Biochemist: The target is a putative redox protein, a regulator of disulfide bond formation, from Sphaerochaeta: MLEIDARGLSCPQPVIETKKVLDRKIEKVTVLVDNQAAYENVTRYAKAAKYEVAAEKDGDSWSLVLTKA

The starting nanobody, numbered sequentially along its chain, is: DVQLVESGGGLVQPGGSLRLSCAASGRTSLIKLIGWFRQAPGKEREFVVAITSGGRIHDAVSLEGRFTISRDNAKNTVYLQINSLRPEDTAVYYCASSPISTSLDIDLLPLMSYWGQGTLVTVSS

Predicted starting complex, target first:
């Protein structure tokens, strides 16, 4: 399974990097972010791109599992 | 922004060795993945080898270990050691970096955000 570590990145960088992967039509990818704005913006972008989002928060980080609907 | 400057290219004979350098400057905290690509005349740019900030290395299987990456964190410099040079290794070699790291089991070319201008390696007798 593909995993992208975008922790330490501020907006808009986590969404930019997520877009690069979703544009390749990857079936399933995990994105790691470490701030609320990145969590919200990556989630919003992924849903608009027709991906289901399953989020799990672990401490100050989020693990966002994106699955192509 | 990240700036990458390659050096060390030149003319070499078959069977020789060459070490390329990639000096990074600017916002180096944005370098979570850095590596080498090459583009031979008339061909697409292809992956050679990369290293994550955590030290994990991935190289192209087709190159059979002749290309070794190393890193000097004190100098913010990454090196490519090229051994047993062959005419088909003639290419412009590019250093590239990404602000994200990944499991390294996918095509890394689309993930690169910063590129150097390249250094030419010519292998001929």
């Amino acid at each position: 399974m593909l995993e992208i570590d975008a922790r330490g990145l501020s907006c808009p960088q986590p969404v930019i990097e997520t877009k690069k992967v979703l544009d390749r039509k990857i079936e399933k990818v995990t994105v790691l972010v470490d701030n609320q704005a990145a969590y919200e913006n990556v989630t919003r972008y992924a849903k608009a791109a027709k991906y289901e989002v399953a989020a799990e928060k672990d401490g100050d980080s989020w693990s966002l599992v994106l699955t192509k609907a | 922004d990240v700036q990458l400057v390659e050096s060390g290219g030149g003319l070499v004979q078959p069977g020789g060795s060459l070490r390329l350098s990639c000096a990074a400057s600017g916002r180096t905290s944005l370098i979570k993945l850095i590596g080498w690509f090459r583009q031979a005349p008339g061909k697409e740019r292809e992956f050679v080898v990369a290293i994550t900030s955590g030290g994990r290395i991935h190289d192209a299987v087709s190159l059979e270990g002749r290309f070794t990456i190393s890193r000097d964190n004190a100098k913010n410099t990454v090196y490519l050691q090229i051994n047993s040079l062959r005419p088909e290794d003639t290419a412009v070699y590019y250093c590239a970096s990404s602000p994200i790291s990944t499991s390294l089991d996918i095509d890394l070319l689309p993930l690169m955000s910063y590129w150097g201008q390249g250094t030419l390696v010519t292998v001929s007798s």

Structural biologist: The structures and changes in binding all come from a model's predictions for each variant, not from measurements.

Biochemist: What does the first trial, Ser98Glu with Pro99Val in the binder's CDR3, do?

Structural biologist: Predicted binding is weaker, so the starting design remains our reference, the best so far. Pro99 rests against the target's Leu9, Gln13 and Glu17, while Ser98 grazes Glu17. The variant has no reliable pose, but losing the ring or putting an acid near Glu17 could each hurt.

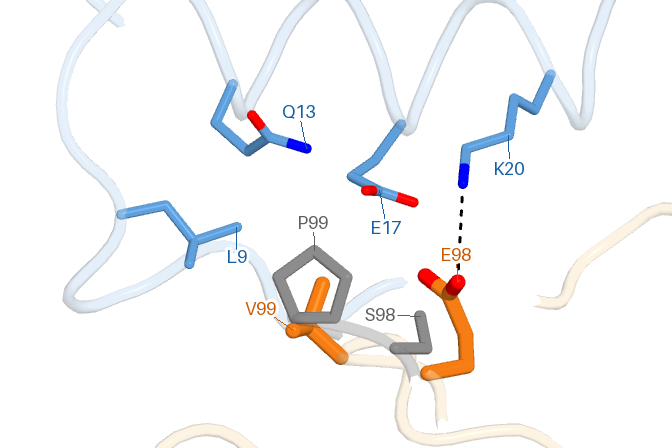
Ser98Glu and Pro99Val near target Leu9, Gln13, Glu17 and Lys20, with old side chains gray, new ones orange and target residues blue. Only one of the repeated predictions is pictured each time, with dashes for its possible hydrogen bonds; the text goes by what most predictions agree on, which may be fewer bonds.

Biochemist: And Leu108Val, further along CDR3?

Structural biologist: Computed binding is about the same, and the reference stays. Leu108 has no consistent target contact, which may explain the tolerance, though the variant's pose is uncertain.

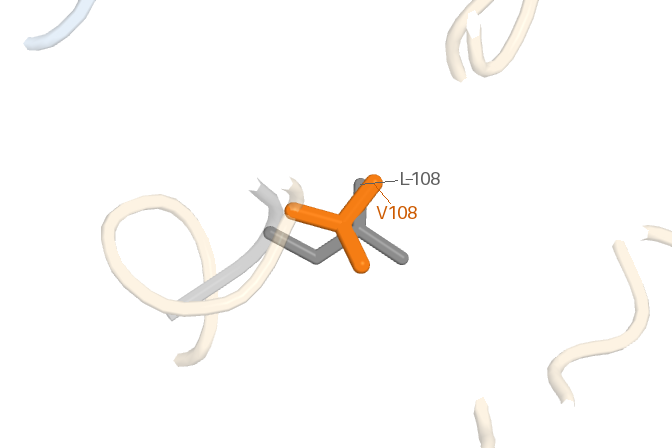
Leu108Val, with no target residue close enough to draw.

Biochemist: What about Pro99Arg alone?

Structural biologist: Computed binding goes down. A long, flexible, charged side chain probably fits poorly where the compact ring meets target Leu9, Gln13 and Glu17, although the variant cannot be placed with confidence.

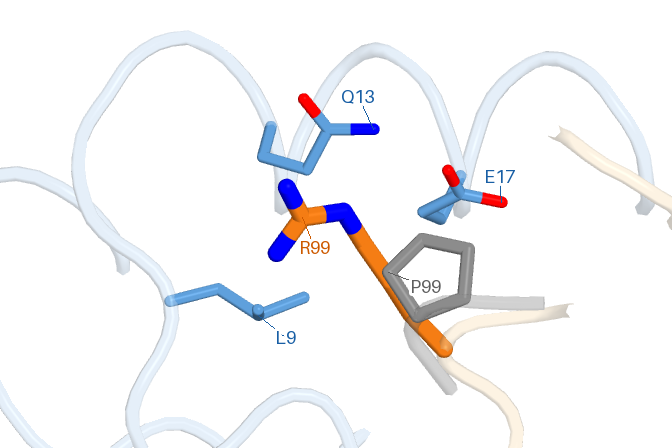
Pro99Arg laid onto the reference pose, beside target Leu9, Gln13 and Glu17.

Biochemist: How do Ser98Arg and Asp105Ser fare in CDR3?

Structural biologist: The pair weakens predicted binding. Ser98 only brushes target Glu17, and Asp105 has no steady partner. Without a dependable new pose, I cannot tell which replacement matters.

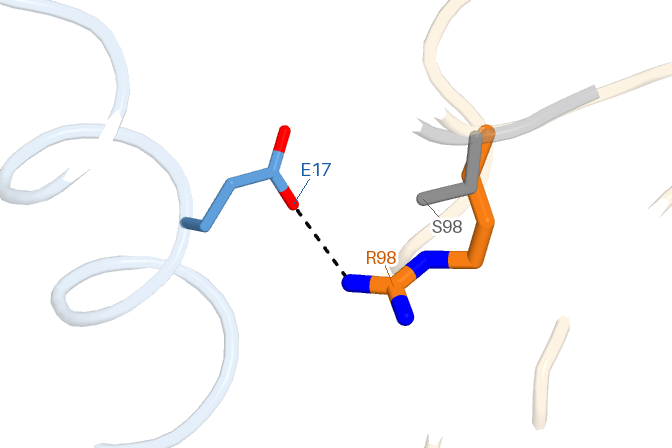
Ser98Arg near target Glu17.

Biochemist: What does Pro110Ser do, also in CDR3?

Structural biologist: Computed binding goes down. Pro110 lies against Arg24 on the target's helix. Serine offers less nonpolar surface and allows a more flexible backbone, so it may loosen that contact or the loop itself, but where this variant sits is unclear.

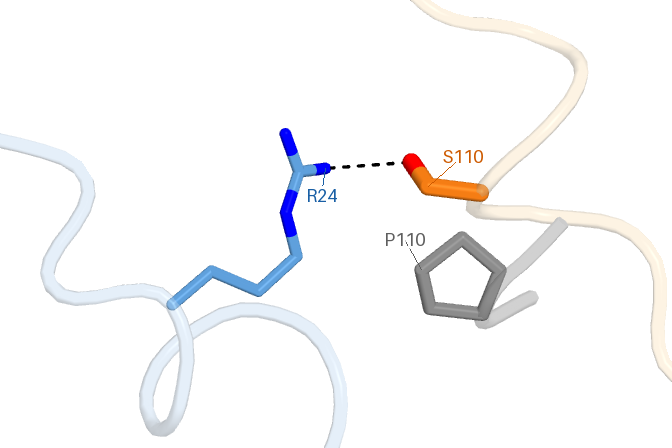
Pro110Ser near target Arg24.

Biochemist: And Ser98Arg by itself?

Structural biologist: Predicted binding is again weaker, with no clear pose. Arginine might seem a match for target Glu17, which Ser98 grazes, yet this replacement alone does harm. Perhaps the position has room only for a small residue.

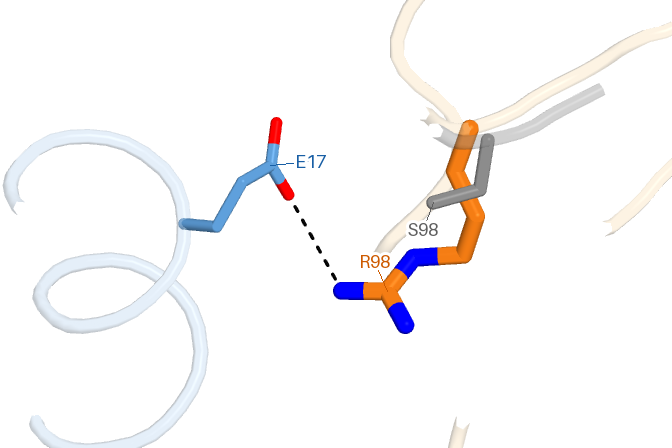
The single replacement Ser98Arg, with target Glu17.

Biochemist: What happens with Lys32Trp in CDR1 plus Pro99Gln?

Structural biologist: Computed binding goes down. In the reference, Lys32 forms a salt bridge with target Asp5 and a hydrogen bond to the backbone of target Arg7. Tryptophan lacks that charge and glutamine lacks proline's ring, so either could be responsible; the new arrangement is unresolved.

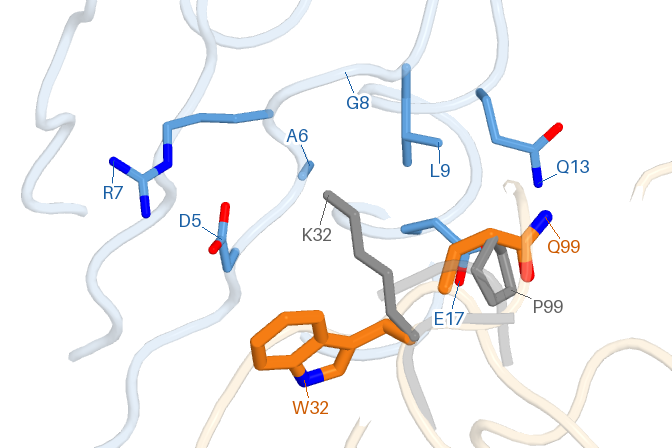
Lys32Trp and Pro99Gln laid onto the reference pose, with target residues including Asp5, Arg7, Leu9, Gln13 and Glu17.

Biochemist: Next, Ser101Thr with Leu104Asp in CDR3?

Structural biologist: Predicted binding is much stronger, and this becomes the reference. Ser101 pairs backbone to backbone with target Asp5, whereas Thr101 pairs with Glu3, suggesting a shift in register along the target's strand. Leu104 has no steady contact, but Asp104 hydrogen-bonds to the backbone of target Met1.

The binder's Thr102 and Ser103 also gain bonds to that backbone, and its Ile100 now packs against target Lys20. Threonine's branching favors an extended chain, which may suit this pairing, but neither replacement can be credited separately.

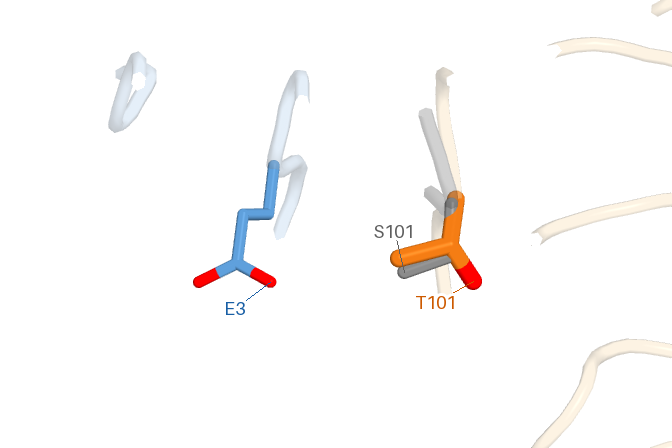
Ser101Thr beside target Glu3, with the old binder laid onto the new pose.

Biochemist: From there, what do Asp104Ile and Ser113Lys do in CDR3?

Structural biologist: Computed binding goes down sharply, and no trustworthy pose emerges. Isoleucine's side chain cannot hydrogen-bond to target Met1. Ser113 bonds to Glu17 and Lys20 on the target's helix, where a lysine could be too long or be repelled by Lys20.

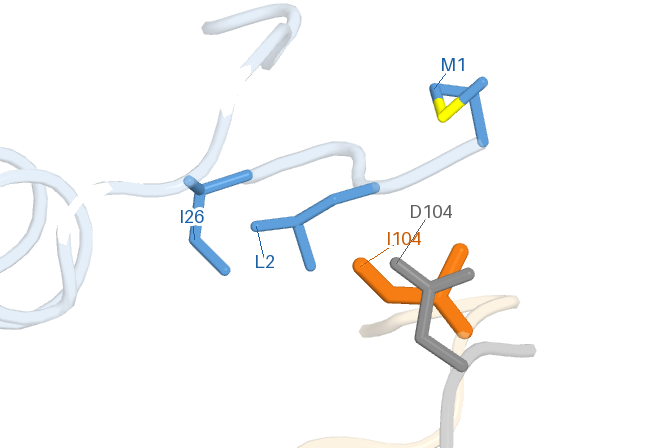
Asp104Ile near target Met1, Leu2 and Ile26.

Biochemist: And Pro110Leu?

Structural biologist: Predicted binding is far weaker, with the pose uncertain. Pro110 now only skims target Lys20 and Arg24, so contacts hardly explain it. Since serine also fares poorly here, I suspect proline's restricted backbone shapes the loop.

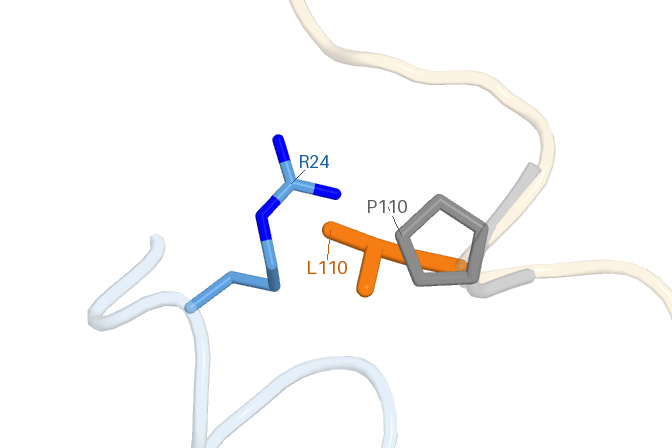
Pro110Leu laid onto the reference pose, near target Arg24.

Biochemist: What about Leu30Pro in CDR1 with Asp107Tyr in CDR3?

Structural biologist: Computed binding goes down a long way. Pro30 keeps leucine's contact with target Leu9. Asp107's backbone bond to target Arg24 gives way to tyrosine packing against Leu2, Arg24 and Ile26, and the pose shifts. Despite new bonds from binder Lys32, the binder loses Pro99's backbone pairing with target Asp5 and Arg27's bond to target Gly8. The added packing may come at the expense of alignment.

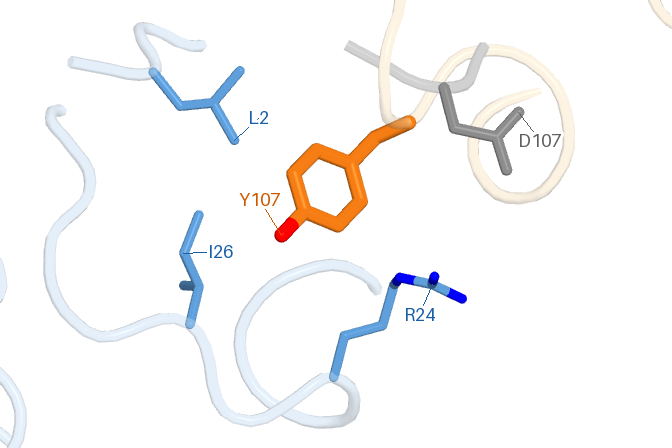
Asp107Tyr near target Leu2, Arg24 and Ile26, with the old binder laid onto the new pose.

Biochemist: How does Ser103Asp in CDR3 do?

Structural biologist: Predicted binding is stronger, making this the reference. Asp103 keeps the backbone pairing with target Met1, although serine's additional bond there disappears. The contacts don't explain the gain; attraction to the target's positive amino terminus is one possibility.

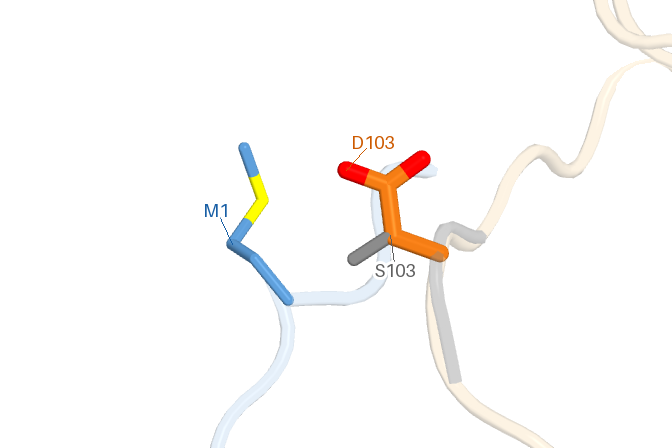
Ser103Asp beside target Met1.

Biochemist: And Pro99Arg together with Ser113Tyr?

Structural biologist: That makes predicted binding much weaker and leaves the pose in doubt. Pro99 pairs with target Asp5 and lies against Glu17, while Ser113 bonds to target Glu17 and Lys20. Arginine is already unfavorable in the starting design, and bulky tyrosine may also crowd the helix.

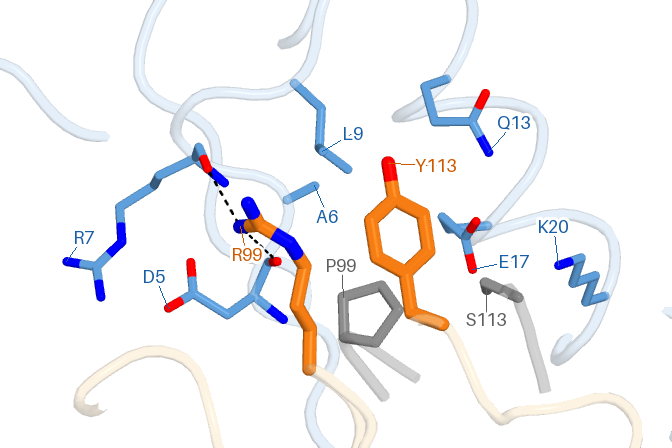
Pro99Arg and Ser113Tyr with target residues including Asp5, Leu9, Glu17 and Lys20.

Biochemist: What does Pro110Leu do in this reference?

Structural biologist: Computed binding again goes down steeply, without a convincing pose. Proline's contact with target Lys20 and Arg24 remains marginal, consistent with a role in loop shape.

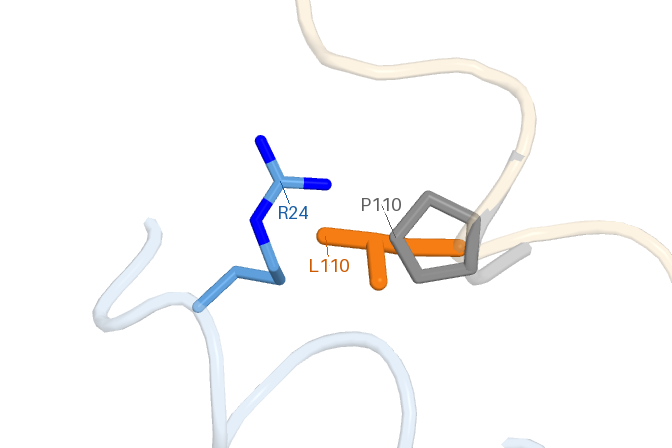
Pro110Leu overlaid on the reference pose, beside target Arg24.

Biochemist: How about Ile57Thr in CDR2 and Leu109Glu in CDR3?

Structural biologist: Predicted binding is weaker. Neither position steadily touches the target before or after, so the contacts offer no explanation.

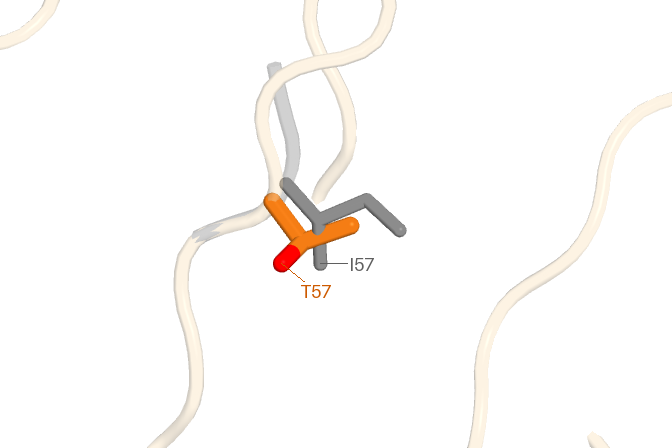
Ile57Thr, with no target residue near enough to show.

Biochemist: And Thr102Trp in CDR3?

Structural biologist: Computed binding goes down greatly. Thr102 bonds to the backbone of target Met1 and packs against Leu2, while tryptophan scarcely touches either. Binder Asp103 gains contact with Met1, but Asp104 loses its bond there and Ile100 leaves target Lys20. The large ring probably disturbs the whole segment's fit.

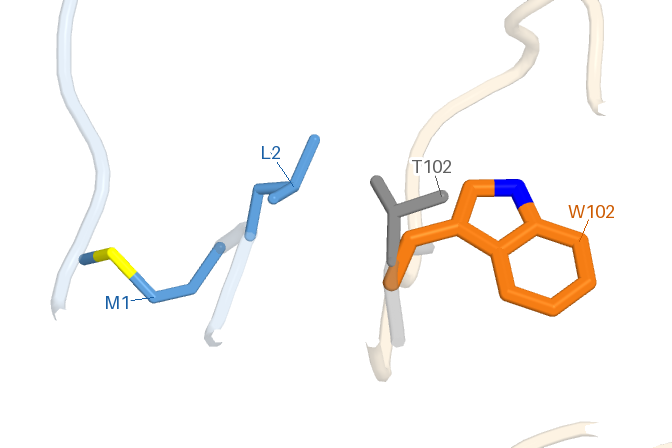
Thr102Trp beside target Met1 and Leu2.

Biochemist: What does Asp107Glu change?

Structural biologist: Predicted binding is essentially unchanged, so Asp107 stays. Its backbone bond to target Arg24 becomes a glancing contact, suggesting that this bond is dispensable.

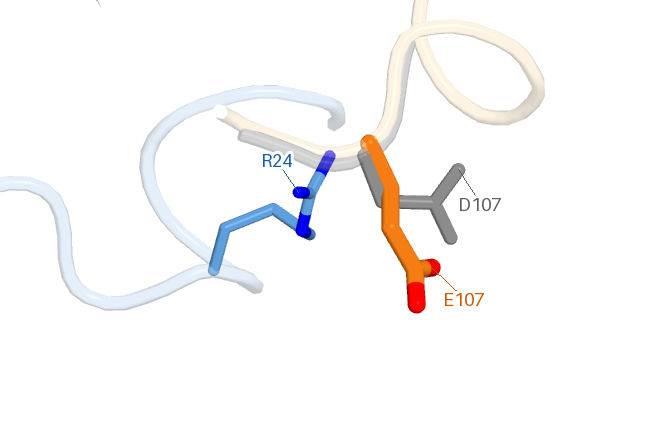
Asp107Glu near target Arg24.

Biochemist: And Leu30Ser with Ser113Thr?

Structural biologist: Computed binding goes up, and both replacements enter the reference. Ser30 gives up leucine's packing against target Leu9. Thr113 keeps the hydrogen bonds to target Glu17 and Lys20 and adds packing against Glu17. Its extra methyl group plausibly helps, but the trial doesn't isolate it.

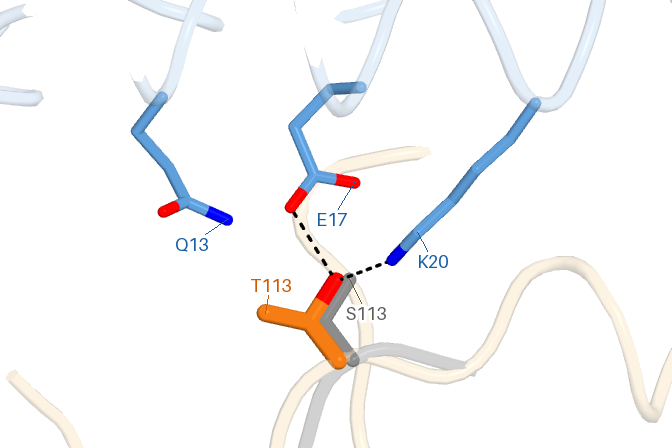
Ser113Thr near target Gln13, Glu17 and Lys20.

Biochemist: What about Thr102Ser with Thr113Ser?

Structural biologist: Predicted binding is far weaker. Ser102 still meets target Leu2 but loses the bond to Met1, and Ser113 keeps its hydrogen bonds but no longer packs against target Glu17. Binder Pro110 gains packing against target Arg24, evidently without compensating. Each replacement removes just a methyl group, so one or both of those groups seem important.

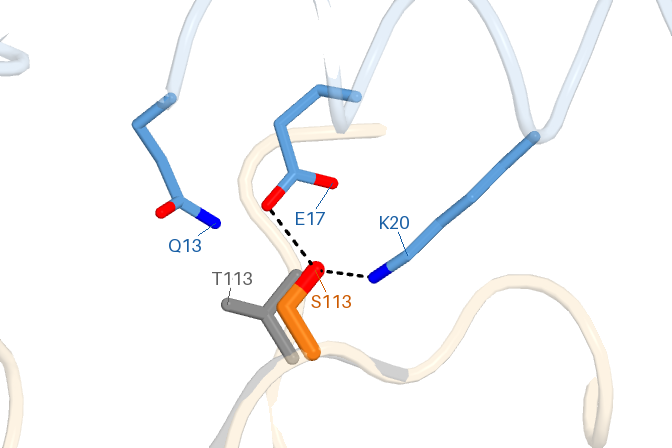
Thr113Ser near target Gln13, Glu17 and Lys20.

Biochemist: Which design is best overall?

Structural biologist: The one carrying Leu30Ser, Ser101Thr, Ser103Asp, Leu104Asp and Ser113Thr. Its predicted binding is much stronger than at the start, and its interface is confidently modelled: DVQLVESGGGLVQPGGSLRLSCAASGRTSSIKLIGWFRQAPGKEREFVVAITSGGRIHDAVSLEGRFTISRDNAKNTVYLQINSLRPEDTAVYYCASSPITTDDDIDLLPLMTYWGQGTLVTVSS

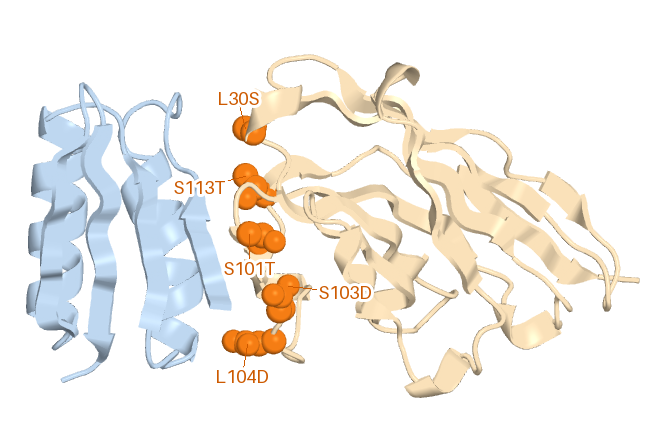
The final complex, with the target pale blue, the binder pale orange and side chains that differ from the start as orange spheres.

Biochemist: So what does this target want from a binder?

Structural biologist: The predictions favor a CDR3 running along the target's first strand, with binder Pro99, Thr101 and Asp103 pairing with the backbone of Asp5, Glu3 and Met1. Compact polar residues, Thr102 and Asp104, also hold target Met1, while hydrophobic Ile100 packs between that strand and the helix. The binder's Thr113 offers a hydroxyl and a methyl to the helix at Glu17 and Lys20. From CDR1, positive Lys32 meets target Asp5, and Arg27 bonds to the backbone of target Arg7.

The predictions also favor keeping the binder's prolines at 99 and 110 and a small residue at 98. They disfavor bulk at 102 and, judging only from paired replacements, large side chains at 113 or trimming both Thr102 and Thr113 to serine.